# Nanobody substitutions against a tetratricopeptide repeat protein

The target is a tetratricopeptide repeat protein from Acetobacteraceae, and the sequence used here may be a single domain of it.

Target sequence: MNYQLSPYHRHFLFPTWIRRIRARKIIRLANQARDARQWSLATENFHEALKQVPHRYDLWVQYGHALKESGLIIDAELSYRIALHGNPECADTYLQLGHVLKLQNRLAEAKAAYQEASRLDPNLSKNI

The site lies mostly on helices, with some loop residues, and the binder is a nanobody (VHH) of 112 residues.

Starting binder: EVQLVESGGGLVQAGGSLRLSCVASGIDLSENVIAWYRQPPGNERDWVATIAGDLLIYADSVKGRFTVSRDNAKNTLYLQMNSLEPEDTATYYCWDFRRGIWGQGTLVTVSS

Predicted structure:
């Protein structure tokens, strides 16, 4: 039975523990690609991993970095927003969100993100 | 080929409701990250909401008023918009995260 041939047929979804096992290998490949600065490969592998384990908010941060390095700035913004949903007190992630908003010339929103980063870590603004 | 088609926009009075649809073909919405964005007249596109697996995430400006849902049998994403304000006037887009594909958009106009 080939579920891949029809976009409207329900796919067989594996149990959570099998999805976690599958994700470990993909995450390893994503990390290797990131460490080798192969950003396109890193984004592909992070994306596939996050389809299996979408609640891994730490991976959404790493995915955001890889997306930003690949020039996919809107994708990076969304990845950081998902990460912040799960970990709303991460000053560095707000800093990164500010950066990608600034790259989009969304200066008021970038300022708000930077202000939140500074609120969470008051020394962050001094490091610019 | 992947396509996203938005519909359900229109003119509505402030305080009213609309339900937008995003029909996908070429991808399975249940296995992809899809977002709603909106572009107010003369402004940049703003993020509205995201669905990623069972995660539902909303921008602060729409929390409590907008709800995202998905009908997997129809491969369709919905945006239920309640308590609409004139500031919600925009063209609404669904967006496929991985592929960077936008729909053509559906216009929502909220009159005061």
């Amino acid at each position: 039975m080939n579920y891949q041939l029809s976009p409207y047929h329900r796919h067989f979804l594996f149990p959570t523990w099998i999805r976690r096992i599958r994700a470990r290998k993909i995450i390893r490949l994503a990390n290797q690609a990131r460490d080798a600065r192969q950003w396109s490969l890193a984004t592909e592998n992070f994306h596939e991993a996050l389809k299996q384990v979408p609640h891994r908010y730490d991976l959404w941060v790493q995915y955001g970095h890889a997306l930003k390095e690949s020039g996919l700035i809107i994708d990076a913004e969304l990845s950081y927003r998902i990460a912040l949903h799960g970990n709303p007190e991460c000053a560095d992630t707000y800093l990164q969100l500010g950066h990608v908003l600034k790259l989009q010339n969304r200066l008021a929103e970038a300022k708000a993100a930077y202000q939140e980063a500074s609120r969470l870590d008051p020394n962050l603004s001094k490091n610019i | 080929e992947v396509q996203l088609v938005e519909s359900g926009g229109g003119l509505v009075q402030a305080g009213g409701s609309l339900r937008l649809s995003c029909v996908a073909s070429g991808i399975d919405l249940s296995e992809n990250v899809i977002a709603w964005y909106r572009q107010p007249p003369g402004n940049e596109r703003d993020w509205v909401a995201t669905i990623a697996g069972d995660l539902l995430i909303y921008a602060d400006s729409v929390k409590g008023r907008f709800t995202v849902s998905r009908d997997n049998a129809k491969n369709t994403l919905y945006l239920q918009m309640n308590s609409l304000e004139p500031e919600d006037t925009a063209t609404y887009y669904c967006w496929d995260f991985r592929r960077g594909i936008w729909g053509q958009g559906t216009l929502v106009t909220v009159s005061s």

Numbering is sequential along each chain, not an antibody scheme. At the start, the binder's CDR2 loop meets target H55, Y57, L78, I82 and H85. CDR3 covers target W60, Y63, L67, I74, D75 and L78, and reaches E44 and H47. Binder A35 in CDR1 and W47 in the framework also touch target L78.

Every gain, loss or unchanged result below is estimated by computation rather than measured, as is every structure. Each variant is built on, and compared with, the current lead, the best design so far.

## Variant 1: R98I

Binder R98, in CDR3, forms a salt bridge with target E44 and rests against H47. With isoleucine in its place, predicted affinity is lower.

The model cannot place this variant reliably, so there are no new contacts to read. Loss of the charge pair is a plausible cause.

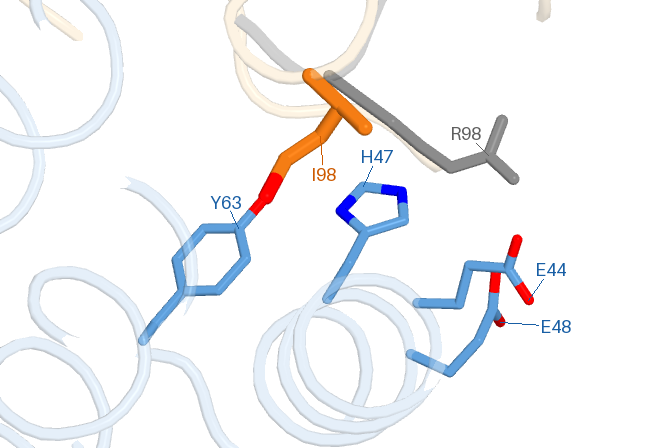
R98I near target E44, H47 and Y63, with the old side chain gray, the new one orange and target residues blue. Each close-up shows one of several predicted models, with close polar atoms joined by dashes; the text follows the consensus of the predictions, so the two can differ.

## Variant 2: I57V

Binder I57, in CDR2, lies against target I82 and H85, and valine shortens it by one carbon. The variant is more likely to bind, by the model, and becomes the current lead.

V57 keeps only the H85 contact, while the binder shifts and its A52 meets target W60. The smaller side chain may let the loop settle more favorably.

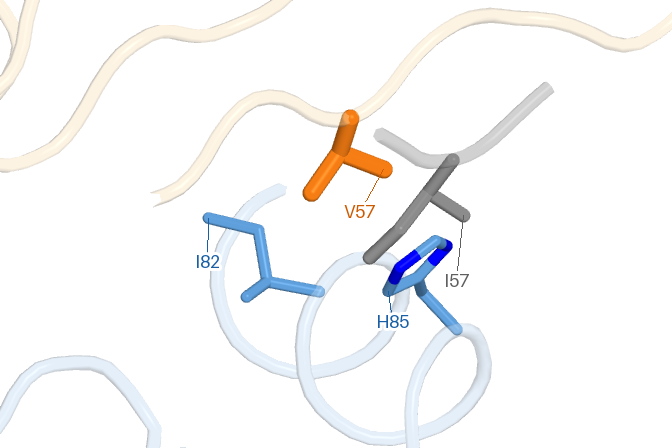
I57V beside target I82 and H85.

## Variant 3: D54N

In CDR2, binder D54 hydrogen-bonds to target H55. Asparagine preserves its shape but removes the charge. Predicted affinity is far lower.

No dependable pose emerges. Asparagine can still form hydrogen bonds, so the result suggests that the carboxylate itself matters beside this histidine.

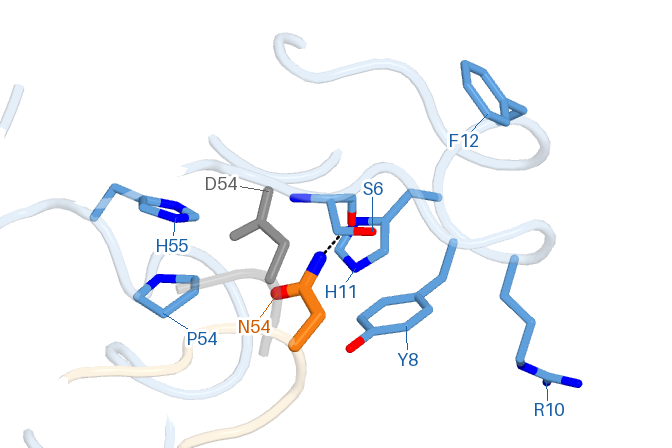
D54N with target Y8, R10, H11 and H55 among its neighbors.

## Variant 4: T50V and L55S

Two CDR2 residues change together: T50, which grazes target L78 and I82, and L55, which sits against target P54, H55 and Y57. By the model, this variant is much less likely to bind.

In a shifted pose, V50 contacts target I82 and S55 retains only P54. Binder D54 loses its hydrogen bond, and binder F97 leaves target L67 and D75. This variant alone cannot show which substitution is responsible.

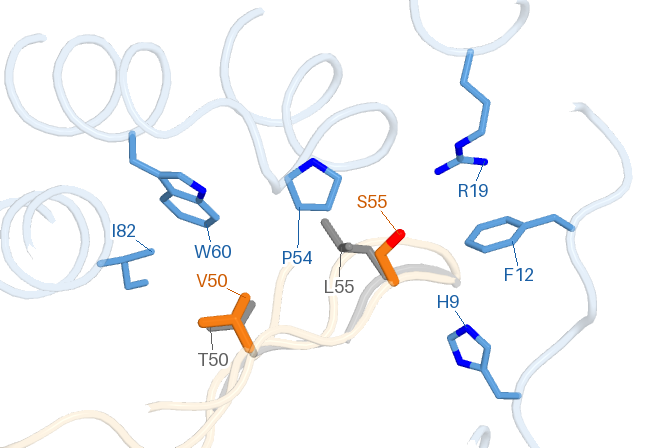
T50V and L55S near target P54, W60 and I82, with the old binder laid onto the new pose.

## Variant 5: L55S

Now serine alone replaces binder L55, the neighbor of target P54, H55 and Y57. Predicted affinity is again far lower.

The pose is too uncertain to interpret, but L55S evidently suffices for a large loss without T50V. A small polar side chain probably cannot cover these target rings as leucine does.

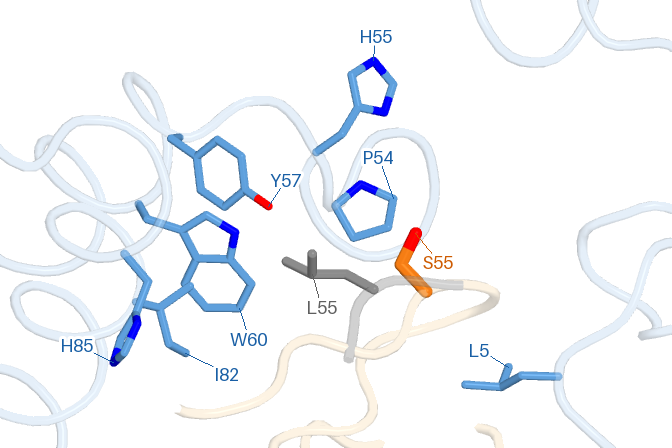
L55S near target P54, H55, Y57 and I82.

## Variant 6: A52Y and G100R

Binder A52 in CDR2 touches target W60, while G100 in CDR3 has no consistent partner. Both are exchanged for much larger residues. Predicted affinity is higher, and the pair joins I57V in the current lead.

Y52 spans target P54 and W60, and R100 reaches target L72. As the pose moves, binder A35 and Y37 gain contact with target L78, and Y37 hydrogen-bonds to target E77. Binder W47 and W95 let go of L78. An aromatic ring suits proline and tryptophan surfaces, but the gain cannot be assigned to either substitution alone.

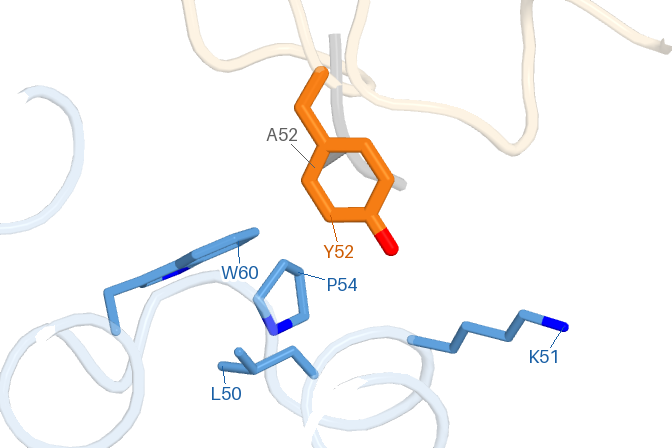
A52Y beside target L50, K51, P54 and W60.

## Variant 7: D54Y and V57L

Tyrosine replaces binder D54, the hydrogen-bond partner of target H55, and leucine replaces binder V57, which touches target H85. The model makes binding far less likely.

Y54 lies against target Y8 instead, L57 touches target I82 and H85, and binder Y37 loses its hold on E77 and L78. The loss fits the earlier preferences for aspartate at 54 and the smaller valine at 57, though the effects are not separated here.

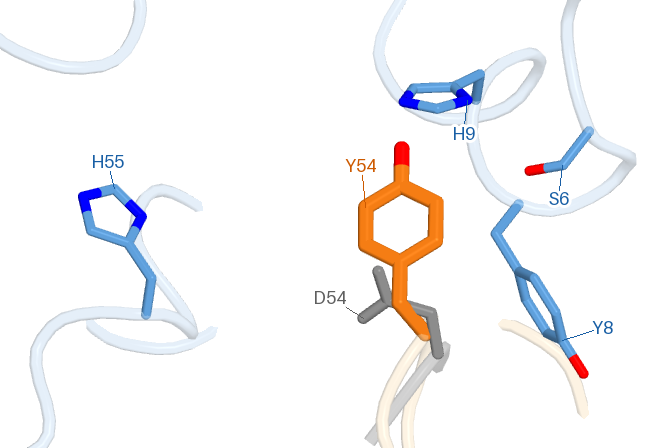
D54Y near target S6, Y8, H9 and H55.

## Variant 8: L56I

Binder L56, in CDR2, only brushes target H85. Swapping it for isoleucine leaves predicted affinity about the same, and the current lead keeps leucine.

I56 is just as marginal a neighbor of H85, which probably explains why its branching matters little.

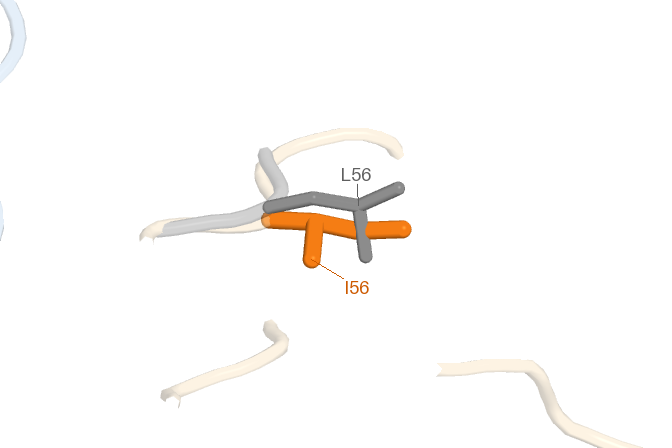
L56I, with no target residue close enough to be drawn.

## Variant 9: R100H

Histidine takes the place of binder R100, which leans on target L72. The variant is less likely to bind, by the model.

H100 keeps that contact and adds a hydrogen bond to target D75, while binder Y52 gains one to the backbone of target K51. However, the pose shifts, binder A35 and Y37 leave target L78, and the bond from Y37 to E77 breaks. These losses may outweigh the new hydrogen bonds.

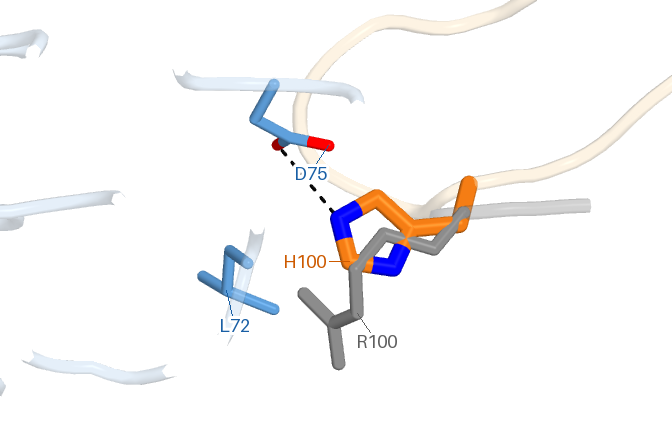
R100H beside target L72 and D75.

## Variant 10: L55H

Binder L55, still against target P54, H55 and Y57, becomes histidine. Predicted affinity drops steeply.

The new histidine merely skims target Y57, and binder V33 loses target W60. A flat, polar ring appears to be a poor substitute for an aliphatic side chain here.

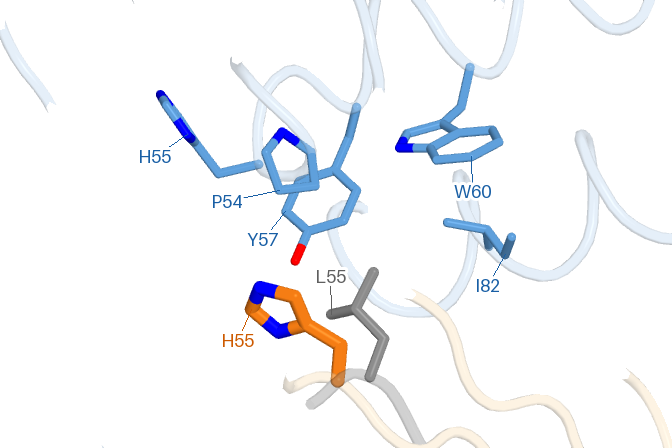
Binder substitution L55H near target P54, H55, Y57 and W60.

## Variant 11: L55I

Isoleucine keeps the size and hydrophobicity of binder L55 but branches closer to the backbone, offering target P54, H55 and Y57 a different shape. Predicted affinity is much higher, and L55I enters the current lead.

I55 retains those neighbors and also reaches target I82, so it probably fits better between the target's loop and helix. The gain comes even though binder R98 loses its contacts with target E44 and H47, which suggests they are dispensable in this design.

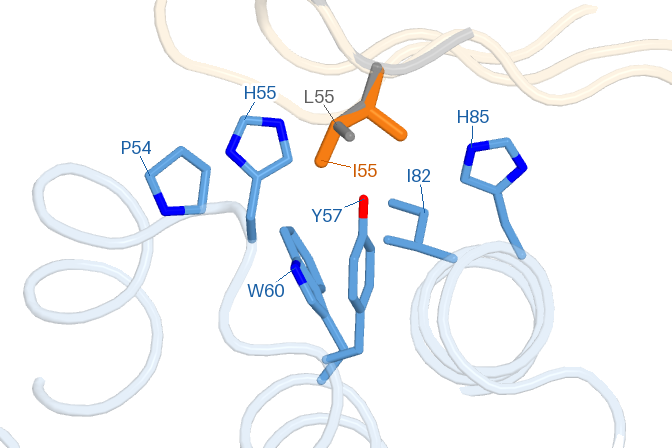
L55I among target P54, H55, Y57 and I82.

## Variant 12: Y52I

Binder Y52 covers target P54 and W60, and isoleucine removes its ring and hydroxyl. Binding becomes much less likely, by the model.

I52 contacts target W60 and I82 but not P54. The binder moves, and its V33 loses target W60, L78 and I82, although R100 gains a salt bridge with target D75. Tyrosine's broad ring may both cover P54 and support a pose that keeps CDR1 engaged.

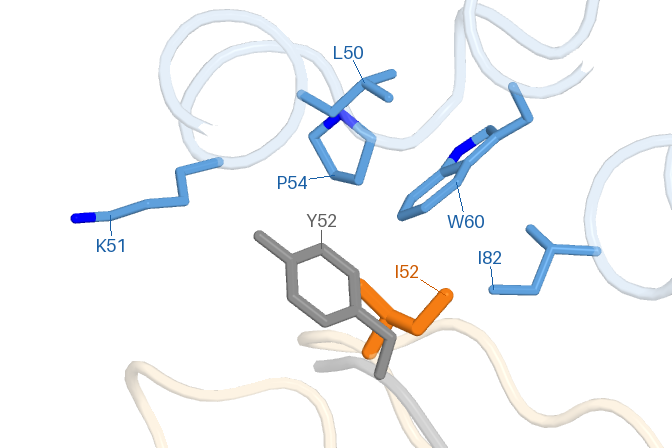
Y52I near target P54, W60 and I82.

## Variant 13: W95I

In CDR3, binder W95 rests on target I74 and hydrogen-bonds to D75. Replacing it with isoleucine lowers predicted affinity.

I95 scarcely reaches I74 and has no side-chain donor for D75, and binder Y37 also loses I74. Tryptophan likely suits this spot because it combines a wide nonpolar face with an NH group.

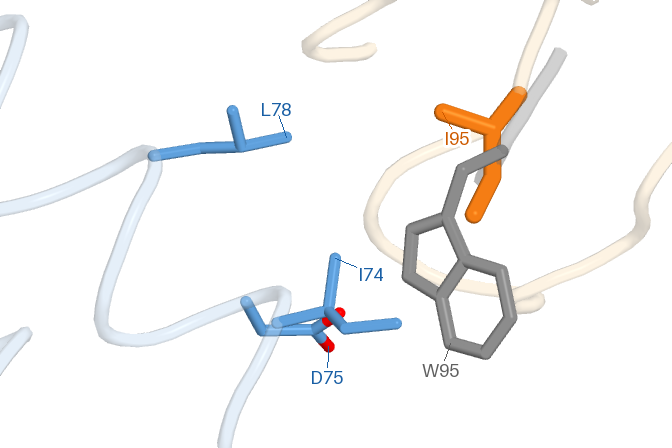
W95I beside target I74, D75 and L78.

## Variant 14: V57S and W95R

Binder V57, next to target H85, becomes serine, and binder W95, the partner of target I74 and D75, becomes arginine. The result is a far lower predicted affinity.

S57 still touches H85, and R95 contacts I74 while forming a salt bridge with D75. Elsewhere, the backbone of binder R98 loses its hydrogen bond to D75, and binder W102 leaves I74. The charge pair may not repay the loss of nonpolar surface, but neither substitution is tested alone.

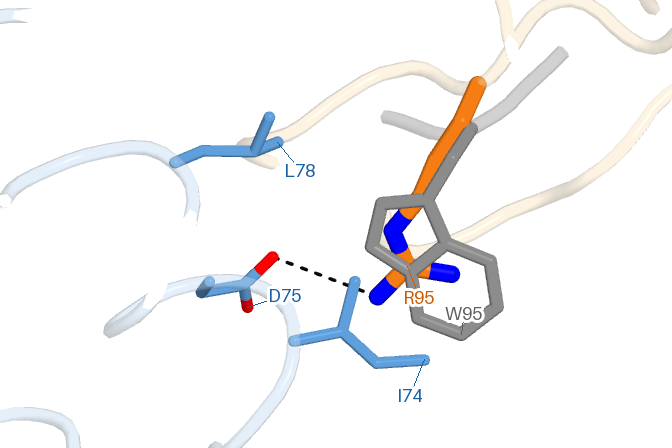
W95R beside target I74, D75 and L78.

## Variant 15: I55V

Binder I55 contacts target P54, H55, Y57 and I82. Valine keeps its branching but is one carbon shorter. By the model, the variant is far less likely to bind.

V55 makes only glancing contact with those residues and target H85. Branching alone is apparently insufficient, and the side chain also needs reach.

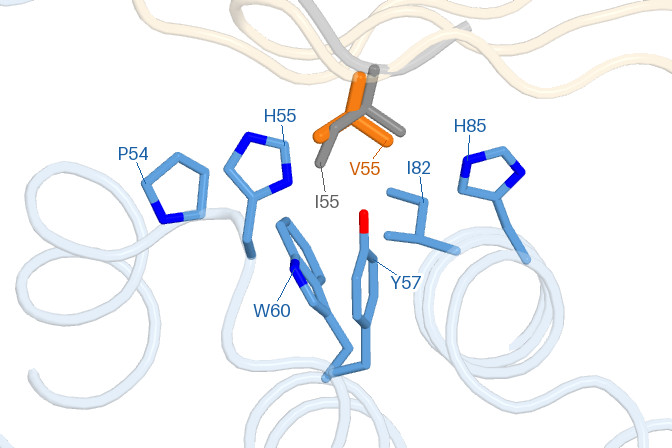
I55V among target P54, H55, Y57, I82 and H85.

## Variant 16: I55V and L56P

Valine again replaces binder I55 against target P54, H55, Y57 and I82, now with proline for binder L56, at the fringe of target H85. Predicted affinity is much lower than the current lead's.

V55 contacts only H85, P56 remains peripheral, and binder D54 loses its hydrogen bond to target H55. Proline may constrain the loop, but I55V already causes a large loss by itself.

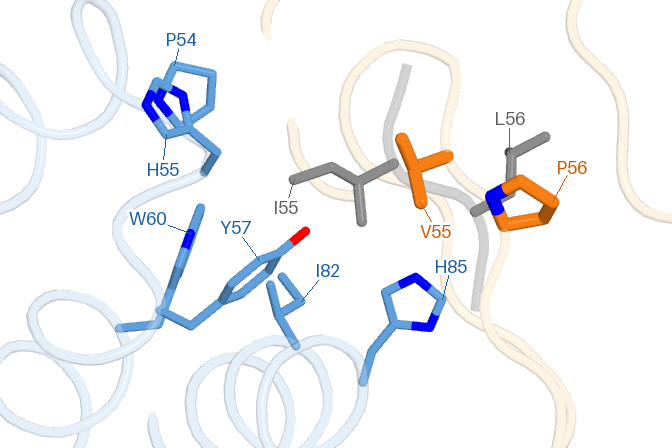
I55V and L56P near target P54, H55, Y57, I82 and H85.

## Variant 17: F97G

Binder F97, in CDR3, lies against target Y63, L67, D75 and L78, and glycine removes its whole side chain. Predicted affinity is essentially unchanged, and the current lead keeps phenylalanine.

G97 hardly reaches D75, and binder R98 loses its backbone bond to that residue. Binder V57 and R100 gain contacts with target I82 and L72, respectively. These might compensate, but the contacts do not really explain why losing the ring costs so little.

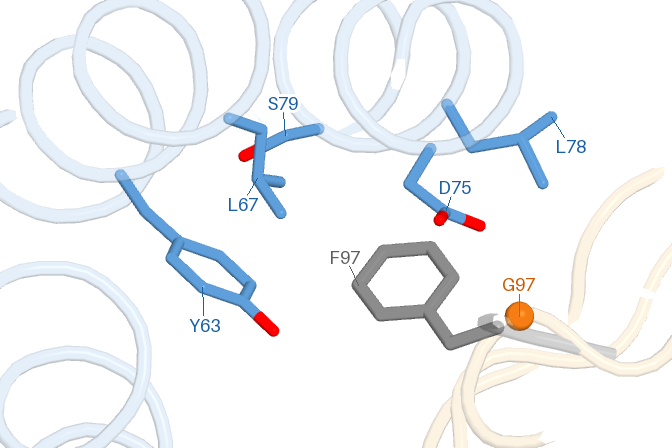
F97G near target Y63, L67, D75 and L78.

## The final design

The best design is variant 11, which carries A52Y, L55I, I57V and G100R. Its predicted affinity is far higher than that of the starting binder, and its interface is modelled with confidence.

Final binder: EVQLVESGGGLVQAGGSLRLSCVASGIDLSENVIAWYRQPPGNERDWVATIYGDILVYADSVKGRFTVSRDNAKNTLYLQMNSLEPEDTATYYCWDFRRRIWGQGTLVTVSS

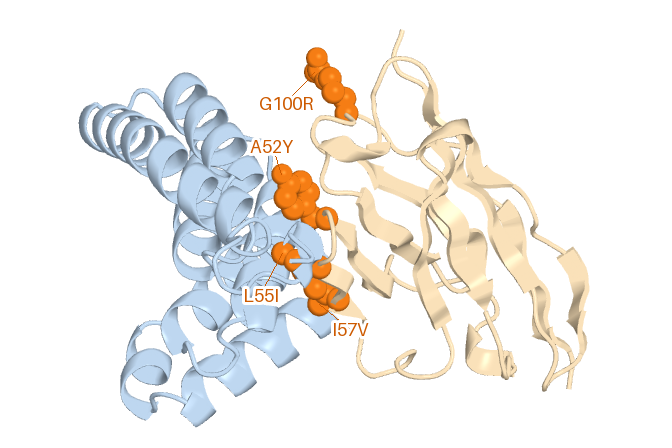
The whole final complex, with the target pale blue, the binder pale orange and the side chains that differ from the start as orange spheres.

## What this target wants from a binder

The predictions favor a closely fitted CDR2. Binder position 55 does best with isoleucine, spanning target P54, H55, Y57 and I82. Leucine and valine fall far short of it, and serine and histidine fall far short of leucine. Position 54 favors aspartate beside target H55, position 52 tyrosine over target P54 and W60, and position 57 the compact valine against target H85.

In CDR3, the model prefers tryptophan at 95 for target I74 and D75, and arginine over histidine at 100. Arginine beats isoleucine at 98 in the starting design, although its salt bridge is absent from the final one. Binder V33 and Y37 are never substituted, but several poorer variants lose their contacts, so these seem worth preserving. L56I and F97G are tolerated.

The predictions argue against shortening position 55 or making it polar, removing the charge at 54, and trading the aromatic rings at 52 or 95 for isoleucine. They also caution against accepting a new hydrogen bond or salt bridge at the expense of the surrounding fit.